# Side chains at the interface of a peptidyl-prolyl isomerase minibinder

The target is a peptidyl-prolyl cis-trans isomerase.

Target sequence: MKLRFLAVATTALVLAASAAAAQDTSSEQGKLSYALGYDLGRNAVESGEAVDINTIIKGLQDGYAKKDPAVPVDQLRTAVQNMQQRQTAKAKAEWDKASAENKSRSDTFLSQNRAKSGVQTLPSGVQYRVIETGNGAKPTQASTVGLEVAGPYAWGERPNPARPAQNIPEIKLSEIEMPAMREVLLQMPAGSKWEVTLPPDKAYGADPRTPFPPNVAVQFEIKLATVK

Starting binder sequence: MDEEIKELYKEFKKFLKLVKHLPPEFSFDRDKLKKSVEKFKKATEEEEQLRLFLRAYNAYQKLKKILKDPEISYDVFFELMFRKR

Co-folded model of the target and the binder:
Amino acid sequence: MKLRFLAVATTALVLAASAAAAQDTSSEQGKLSYALGYDLGRNAVESGEAVDINTIIKGLQDGYAKKDPAVPVDQLRTAVQNMQQRQTAKAKAEWDKASAENKSRSDTFLSQNRAKSGVQTLPSGVQYRVIETGNGAKPTQASTVGLEVAGPYAWGERPNPARPAQNIPEIKLSEIEMPAMREVLLQMPAGSKWEVTLPPDKAYGADPRTPFPPNVAVQFEIKLATVK
Amino acid sequence: MDEEIKELYKEFKKFLKLVKHLPPEFSFDRDKLKKSVEKFKKATEEEEQLRLFLRAYNAYQKLKKILKDPEISYDVFFELMFRKR
Repeated sequence: MKLRFLAVATTALVLAASAAAAQDTSSEQGKLSYALGYDLGRNAVESGEAVDINTIIKGLQDGYAKKDPAVPVDQLRTAVQNMQQRQTAKAKAEWDKASAENKSRSDTFLSQNRAKSGVQTLPSGVQYRVIETGNGAKPTQASTVGLEVAGPYAWGERPNPARPAQNIPEIKLSEIEMPAMREVLLQMPAGSKWEVTLPPDKAYGADPRTPFPPNVAVQFEIKLATVK
Repeated sequence: MDEEIKELYKEFKKFLKLVKHLPPEFSFDRDKLKKSVEKFKKATEEEEQLRLFLRAYNAYQKLKKILKDPEISYDVFFELMFRKR
């Protein structure tokens, strides 16, 4: 049985039907209040941190009442920083494991894709297969291009149901951030459509700043619709 | 310690640029992170700074988990192919 520290009515909640004791979960204000508390409780459990719900409730009540913290702020800061450090270490360990597993899968995928009919490999290790041959000029670094792009597809896995290609009606080739995309486009005659396969180091790599899984080979379908 | 927090806020600012393309249903956590970063610049009280950091950190972690789902983050990864720095 947990102790209550309310000043007025709530000590009687165990036995009494006092007019002030019931939690209101039926009104709009009650539903909102409950939703806020529920989200907090779920976040606490899902954090994986060893926390005490009654201590959390005390902090909530004190904060709502605008009381000074019951614990010196520097001690609260240390506890929060220690939690942040534990979660960072856990995330790094999970990232390193995924990185190793995905590298193995990507090596297999790239080997299998390279062996498929019509697939060519650029000196960089980027692979492509021509879907539609264009007759126009190849772009230069100064060109503005119109693109239709489907992807990224991790290990070539298309979603089900399929997602349509996205149009980029006008982008300067030199302003495209992904170097491998610029490399491929420089090789494509206007009007071409290619299936392009990138080794991980030519795609998103193992950069933990992006949440794309580490060391994943990706595939795209790229139509170079216009060159200006 | 203060330097570590400064580095995390730099990361939060870069991360906000990444998640600006998320669907509107995720705007609550994105806006929470954004407001906490903005208010932190003006906060002088240690208690307020800690509260803003914890709020920002929790929103950041929640958005990172959301971005791991390819069905949700597809457009974000598409934009990373073309995003200007």

Every structure and binding effect described here is a computed prediction, and none has been measured.

## 1. Phenylalanine 77 to tyrosine

Changing the binder's phenylalanine 77 to tyrosine leaves predicted affinity about the same, so the starting design remains the reference, the best design so far. Phe77, in helix 4, lies against the target's loop residues Pro152, Pro211 and Phe212, and its backbone hydrogen-bonds to Tyr204. Tyrosine keeps all of this except the Pro211 contact. Its added hydroxyl finds no partner, suggesting that the site tolerates the polar group without using it.

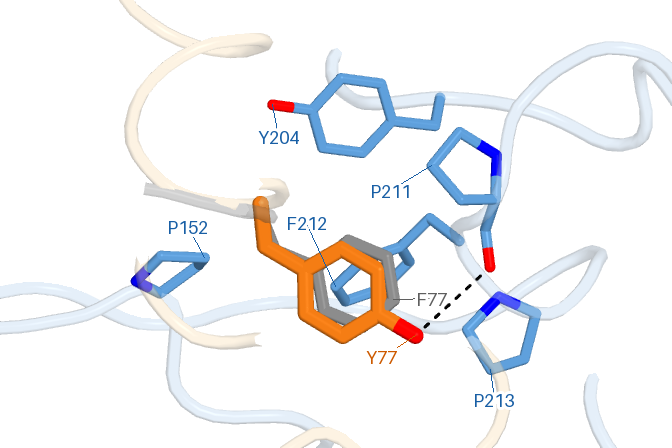
Phenylalanine 77 to tyrosine near the target's Pro152, Tyr204, Pro211 and Phe212, with the old side chain gray, the new one orange and target residues blue. Only one of the repeated predictions is pictured each time, with dashes for its possible hydrogen bonds; only those that persist from model to model count as bonds in the text.

## 2. Leucine 18 to glutamine, lysine 68 to methionine

With leucine 18 changed to glutamine and lysine 68 to methionine, the variant is expected to be a stronger binder. In helix 1, Gln18 rests on the target's Pro211 just as leucine did. In helix 3, Lys68 had no lasting contact, whereas Met68 reaches the target's Trp95 and Pro214.

A flexible, uncharged side chain suits those rings, so methionine is a plausible source of the gain, although neither change is tested alone. Both are carried forward in the new reference.

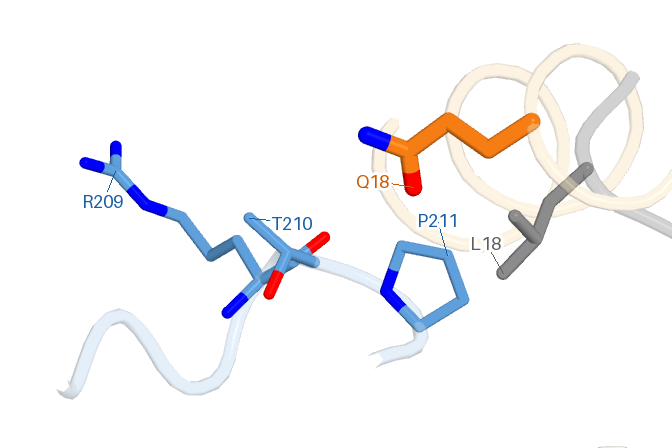
Leucine 18 to glutamine, beside the target's Arg209, Thr210 and Pro211.

## 3. Leucine 67 to isoleucine

Predicted affinity is lower when leucine 67 becomes isoleucine, and the reference stands. Leu67, in helix 3, only grazes the target's Pro211 and Pro213, while isoleucine settles against Pro211. The binder's Phe77 and Leu80 also gain contacts, so the contacts do not explain the loss. One possibility is that isoleucine, which branches next to the backbone, fits the helix less comfortably.

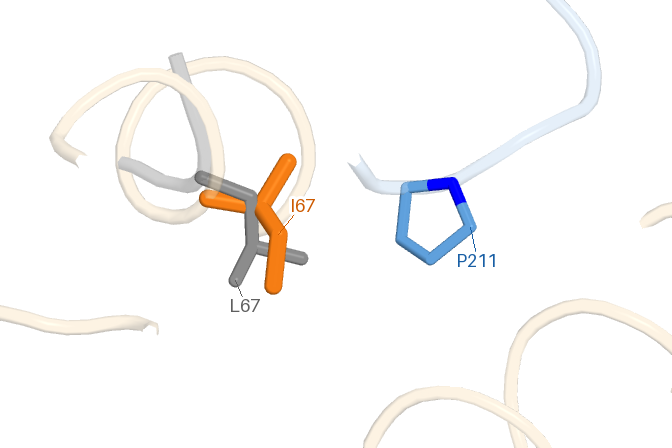
Leucine 67 to isoleucine, with the target's Pro211.

## 4. Leucine 8 to arginine

Replacing leucine 8 with arginine gives what is expected to be a weaker binder, so leucine stays. From helix 1, Leu8 leans on Gln84 in the target's long helix. Arginine trades this for a hydrogen bond to Thr88, and the binder's Tyr57 loses its bond to the backbone of Gln84. An exposed hydrogen bond competes with water and may not repay the lost packing.

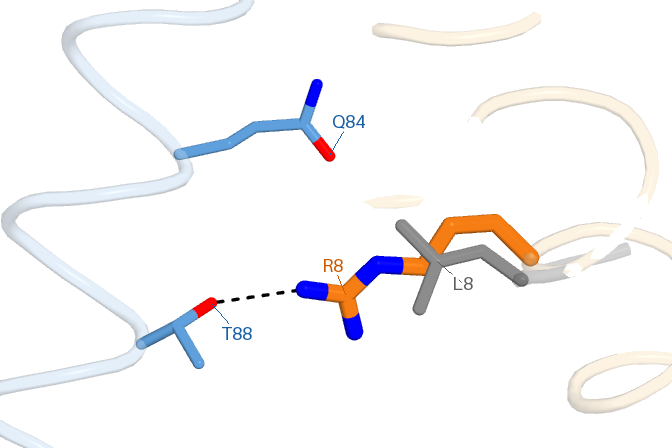
Leucine 8 to arginine, near the target's Gln84 and Thr88.

## 5. Leucine 50 to alanine

The change from leucine 50 to alanine makes predicted affinity much lower and is discarded. Leu50, in helix 3, nestles among the target's Leu76, Arg77 and Val80. Alanine's methyl group holds none of them, and the binder's Glu46 also loses contact with Val73. Leucine probably anchors this end of the interface by covering a nonpolar patch, and new contacts elsewhere do not make up for it.

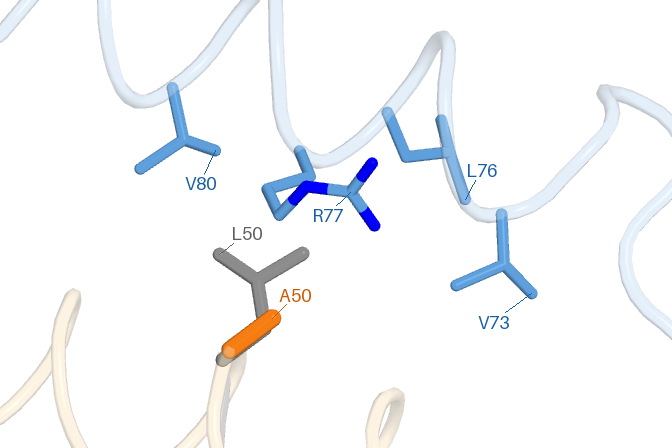
Leucine 50 to alanine, facing the target's Val73, Leu76, Arg77 and Val80.

## 6. Glutamate 46 to aspartate

Shortening glutamate 46 to aspartate is expected to give a far weaker binder, and glutamate is retained. Glu46, in helix 3, lies against the target's Val73 and forms a salt bridge with Arg77. The variant cannot be placed reliably on the target, so its contacts are unknown. Since aspartate has the same charge with one less methylene, reach may matter as well as charge.

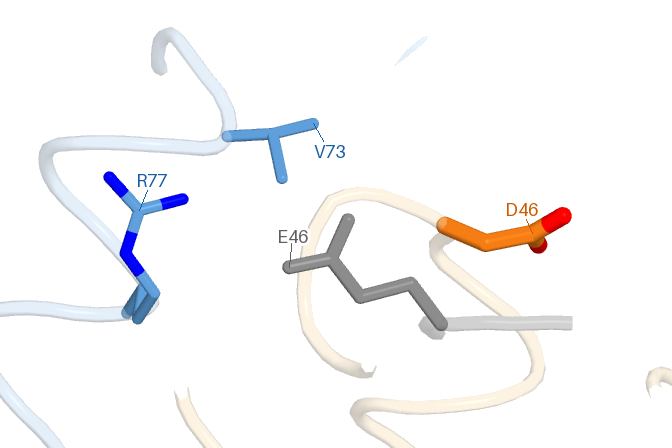
Glutamate 46 to aspartate, with the target's Val73 and Arg77.

## 7. Phenylalanine 15 to valine, phenylalanine 77 to leucine

Changing phenylalanine 15 to valine and phenylalanine 77 to leucine results in lower predicted affinity, and neither is kept. Phe15, in helix 1, brushes the target's Pro211, a contact valine loses. Leu77 retains the target's Pro152, Tyr204 and Phe212 but gives up Met178. Both changes remove nonpolar bulk and could loosen the packing, but this variant cannot divide the cost between them.

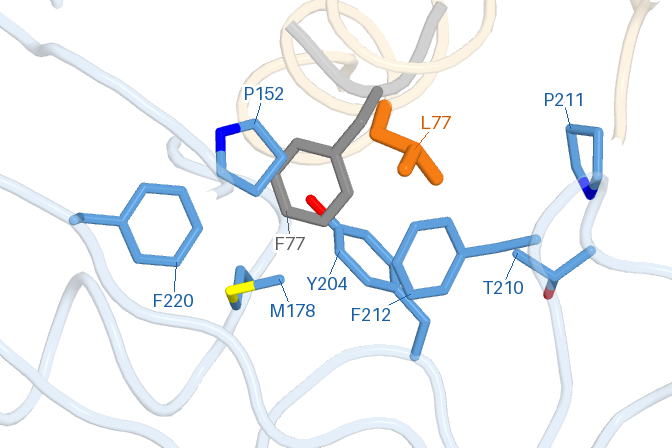
Phenylalanine 77 to leucine, among the target's Pro152, Met178, Tyr204 and Phe212.

## 8. Glutamate 47 to tyrosine, tyrosine 74 to leucine

When glutamate 47 becomes tyrosine and tyrosine 74 becomes leucine, predicted affinity is essentially unchanged, as is the reference. In helix 3, Glu47 touches the target's Val73, and tyrosine extends this to Pro69 and Leu76. In helix 4, Tyr74 spans the target's Pro152, Ala154, Phe212, Val216 and Val218, of which leucine keeps only Pro152. A gain may offset a loss, or neither set of contacts may matter much.

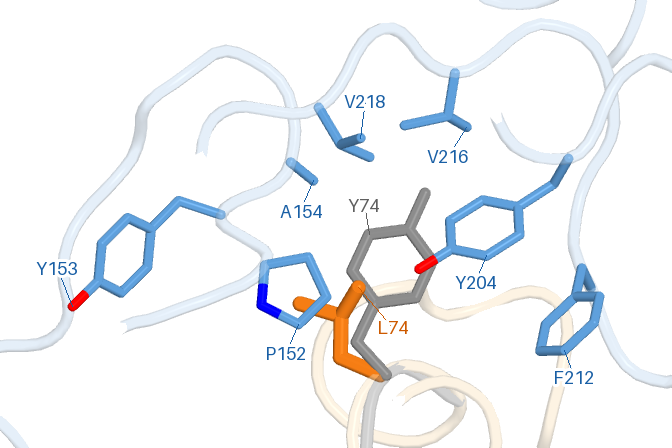
Tyrosine 74 to leucine, near the target's Pro152, Ala154, Phe212, Val216 and Val218.

## 9. Tyrosine 74 to phenylalanine, phenylalanine 77 to leucine

A variant changing tyrosine 74 to phenylalanine and phenylalanine 77 to leucine is expected to bind about as well as the reference, which stays. Phe74 covers much the same target surface as tyrosine, exchanging Phe212 for Pro213. Leu77 again loses the target's Met178. Leucine is tolerated in this pairing, which hints that Val15 contributed to the decline in variant 7, though Phe74 could be compensating here.

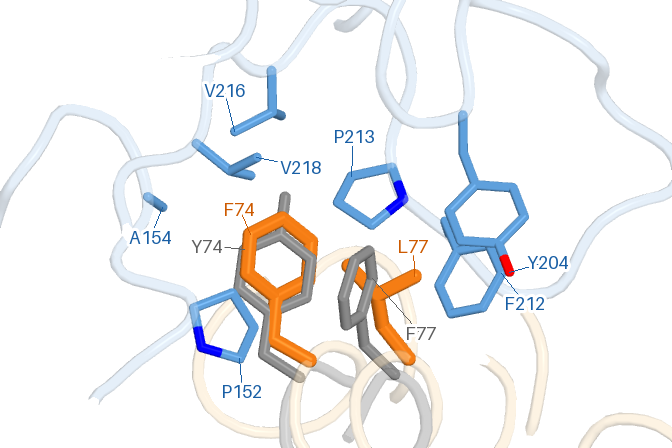
Tyrosine 74 to phenylalanine and phenylalanine 77 to leucine, with the target's Pro152, Ala154, Tyr204, Phe212 and Pro213.

## 10. Phenylalanine 82 to methionine

Swapping phenylalanine 82 for methionine has little effect on predicted affinity and is not adopted. Phe82, in helix 4, sits on the target's Val149, Ile168 and Met181. Methionine keeps Ile168 and Met181 and reaches Ile176 in place of Val149. This greasy patch seems to accept a flexible nonpolar chain as readily as a ring.

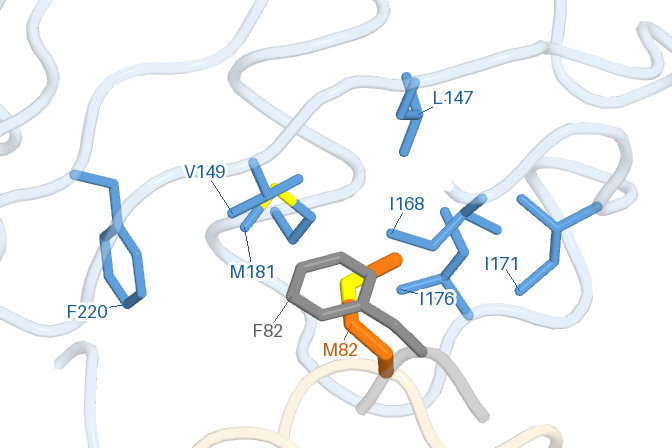
Phenylalanine 82 to methionine, among the target's Val149, Ile168, Ile176 and Met181.

## 11. Leucine 50 to tyrosine, phenylalanine 78 to leucine

Together, leucine 50 to tyrosine and phenylalanine 78 to leucine are expected to make a weaker binder, so both are dropped. Tyr50 keeps leucine's target partners and adds Val73. Phe78, in helix 4, covers Val149, Gln166 and Ile168 on the target's strands, while leucine holds only Gln166. Uncovering those nonpolar residues is a likely cost, but an awkward fit of the larger Tyr50 cannot be excluded.

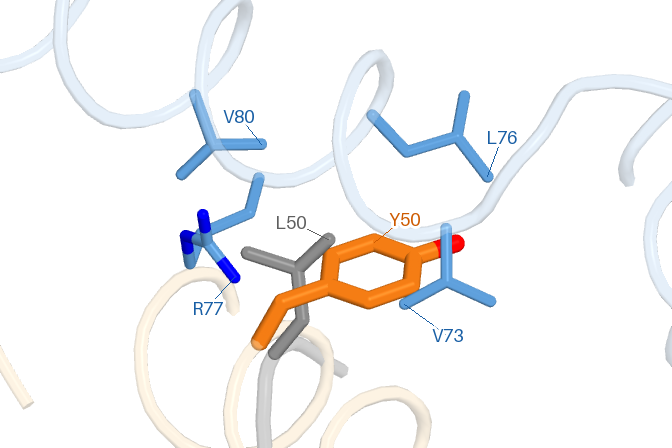
Leucine 50 to tyrosine, facing the target's Val73, Leu76, Arg77 and Val80.

## 12. Tyrosine 74 to tryptophan, methionine 81 to valine

Predicted affinity holds roughly level with tyrosine 74 changed to tryptophan and methionine 81 to valine, and the reference remains. Trp74 keeps the target's Pro152 but leaves tyrosine's other partners for Tyr153 and Arg163. Val81, also in helix 4, preserves methionine's contact with the target's Met178 and adds a backbone hydrogen bond to Glu177. Position 74 appears to accommodate quite different shapes.

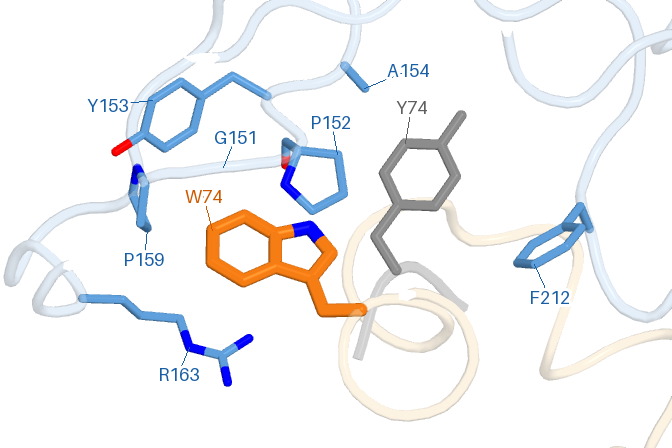
Tyrosine 74 to tryptophan, near the target's Pro152, Tyr153, Ala154, Arg163 and Phe212.

## 13. Phenylalanine 15 to tryptophan, glutamate 46 to proline

Combining phenylalanine 15 to tryptophan with glutamate 46 to proline leads to far lower predicted affinity, and neither is retained. Trp15 loses the light contact with the target's Pro211. Pro46 scarcely meets the target's Val73 and cannot form the salt bridge to Arg77, and the binder shifts on the target. Proline can also disturb a helix. Given the aspartate result, position 46 is the likelier cause, though Trp15 may contribute.

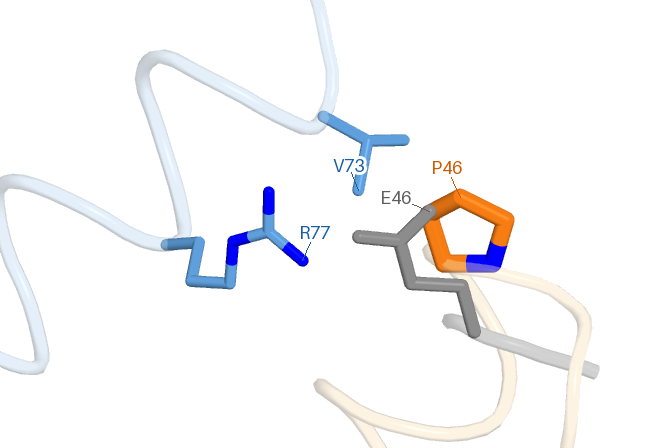
Glutamate 46 to proline, with the target's Val73 and Arg77.

## 14. Glutamate 46 to tryptophan, glutamate 47 to valine

With glutamate 46 changed to tryptophan and glutamate 47 to valine, the design is expected to be a much weaker binder and is set aside. Trp46 spreads over the target's Pro69, Val73 and Leu76, but the salt bridge to Arg77 is gone. Val47 loses the target's Val73, and the binder's Leu50 loses Arg77. Although Val47 may share the cost, the results at position 46 suggest that nonpolar bulk cannot replace a well-placed carboxylate.

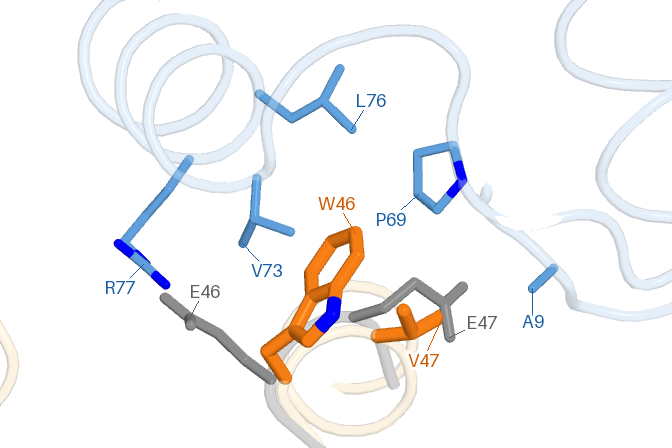
Glutamate 46 to tryptophan and glutamate 47 to valine, near the target's Pro69, Val73, Leu76 and Arg77.

## 15. Leucine 80 to lysine, arginine 83 to tyrosine

Changing leucine 80 to lysine and arginine 83 to tyrosine makes no clear difference to predicted affinity, so the reference is kept. Leu80, in helix 4, contacts the target's Phe212, whereas lysine only skims Glu177. In the binder's tail, Arg83 had no stable partner, while tyrosine rests on the target's Ile171. This contact and new backbone hydrogen bonds nearby may balance the lost packing.

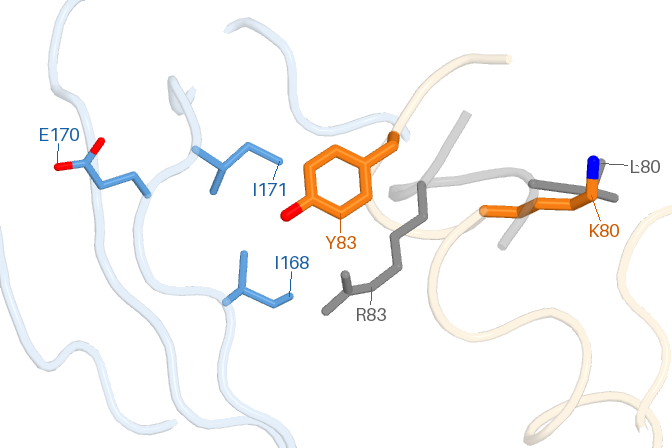
Arginine 83 to tyrosine and leucine 80 to lysine, with the old binder laid onto the new pose near the target's Ile168, Glu170 and Ile171.

## 16. Tyrosine 74 to glutamine

Predicted affinity is higher after tyrosine 74 becomes glutamine, and this variant is the new reference. Of tyrosine's broad set of target contacts, Gln74 keeps only Pro152. Elsewhere, the binder's Lys64 hydrogen-bonds to the backbone of Thr210, its Phe77 gains Ala203, and its Arg83 hydrogen-bonds to Gln166.

Smaller size is not a sufficient explanation, since leucine also kept only Pro152 and brought no gain, albeit alongside another change. A polar, flexible side chain may let neighboring residues settle better, but the contacts at position 74 do not themselves explain the improvement.

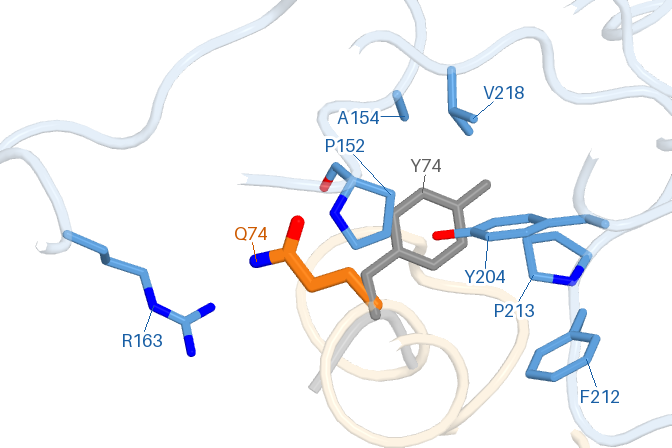
Tyrosine 74 to glutamine, near the target's Pro152, Ala154, Phe212 and Val218.

## 17. Glutamate 4 to tyrosine, serine 73 to phenylalanine

The variant changing glutamate 4 to tyrosine and serine 73 to phenylalanine is expected to be a far weaker binder, and neither change is kept. In helix 1, Tyr4 retains glutamate's hydrogen bond to the target's Gln84 and adds packing there. In helix 4, Ser73 touches the target's Phe212, and phenylalanine also reaches Tyr204 and Pro213.

Meanwhile, the binder's Lys64, Pro70 and Val76 lose their contacts with Thr210, Ala154 and Pro211, respectively. The bulky Phe73 may push the target's loops away, although its effect is not separated from that of Tyr4.

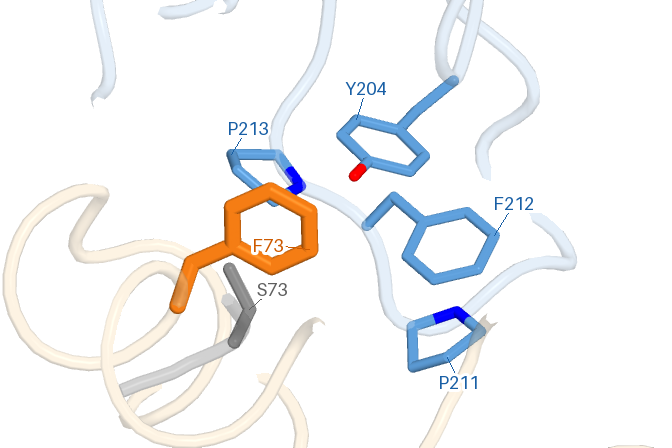
Serine 73 to phenylalanine, among the target's Tyr204, Pro211, Phe212 and Pro213.

## The final design and what the target favors

The best design is variant 16, which carries leucine 18 to glutamine, lysine 68 to methionine and tyrosine 74 to glutamine. Its predicted affinity is much higher than that of the start, and its interface is modelled with confidence.

Final binder sequence: MDEEIKELYKEFKKFLKQVKHLPPEFSFDRDKLKKSVEKFKKATEEEEQLRLFLRAYNAYQKLKKILMDPEISQDVFFELMFRKR

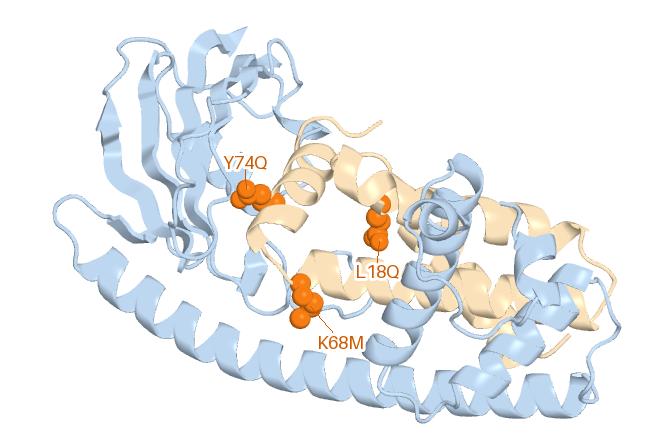
The final complex, with the target pale blue, the binder pale orange and the side chains that differ from the start as orange spheres.

Along the target's long helix, the predictions favor a binder with glutamate at 46, paired with Arg77, and leucine at 50, covering Leu76 and Val80. They also prefer leucine to arginine at 8, against the target's Gln84. The binder's Phe53 and Tyr57 contact this helix too, but are never varied.

On the target's loops and strands, the predictions favor nonpolar bulk from the binder's helix 4: a ring or possibly leucine at 77, probably phenylalanine at 78, and phenylalanine or methionine at 82. Glutamine does best at 74. Methionine at 68, against the target's Trp95 and Pro214, is favored together with glutamine at 18.

The predictions argue against shortening or replacing the binder's Glu46, shrinking Leu50, putting isoleucine at 67 and, less certainly, enlarging Ser73. Added contacts alone are a poor guide on this target, and a change is best judged by what it preserves around it as well as by what it touches.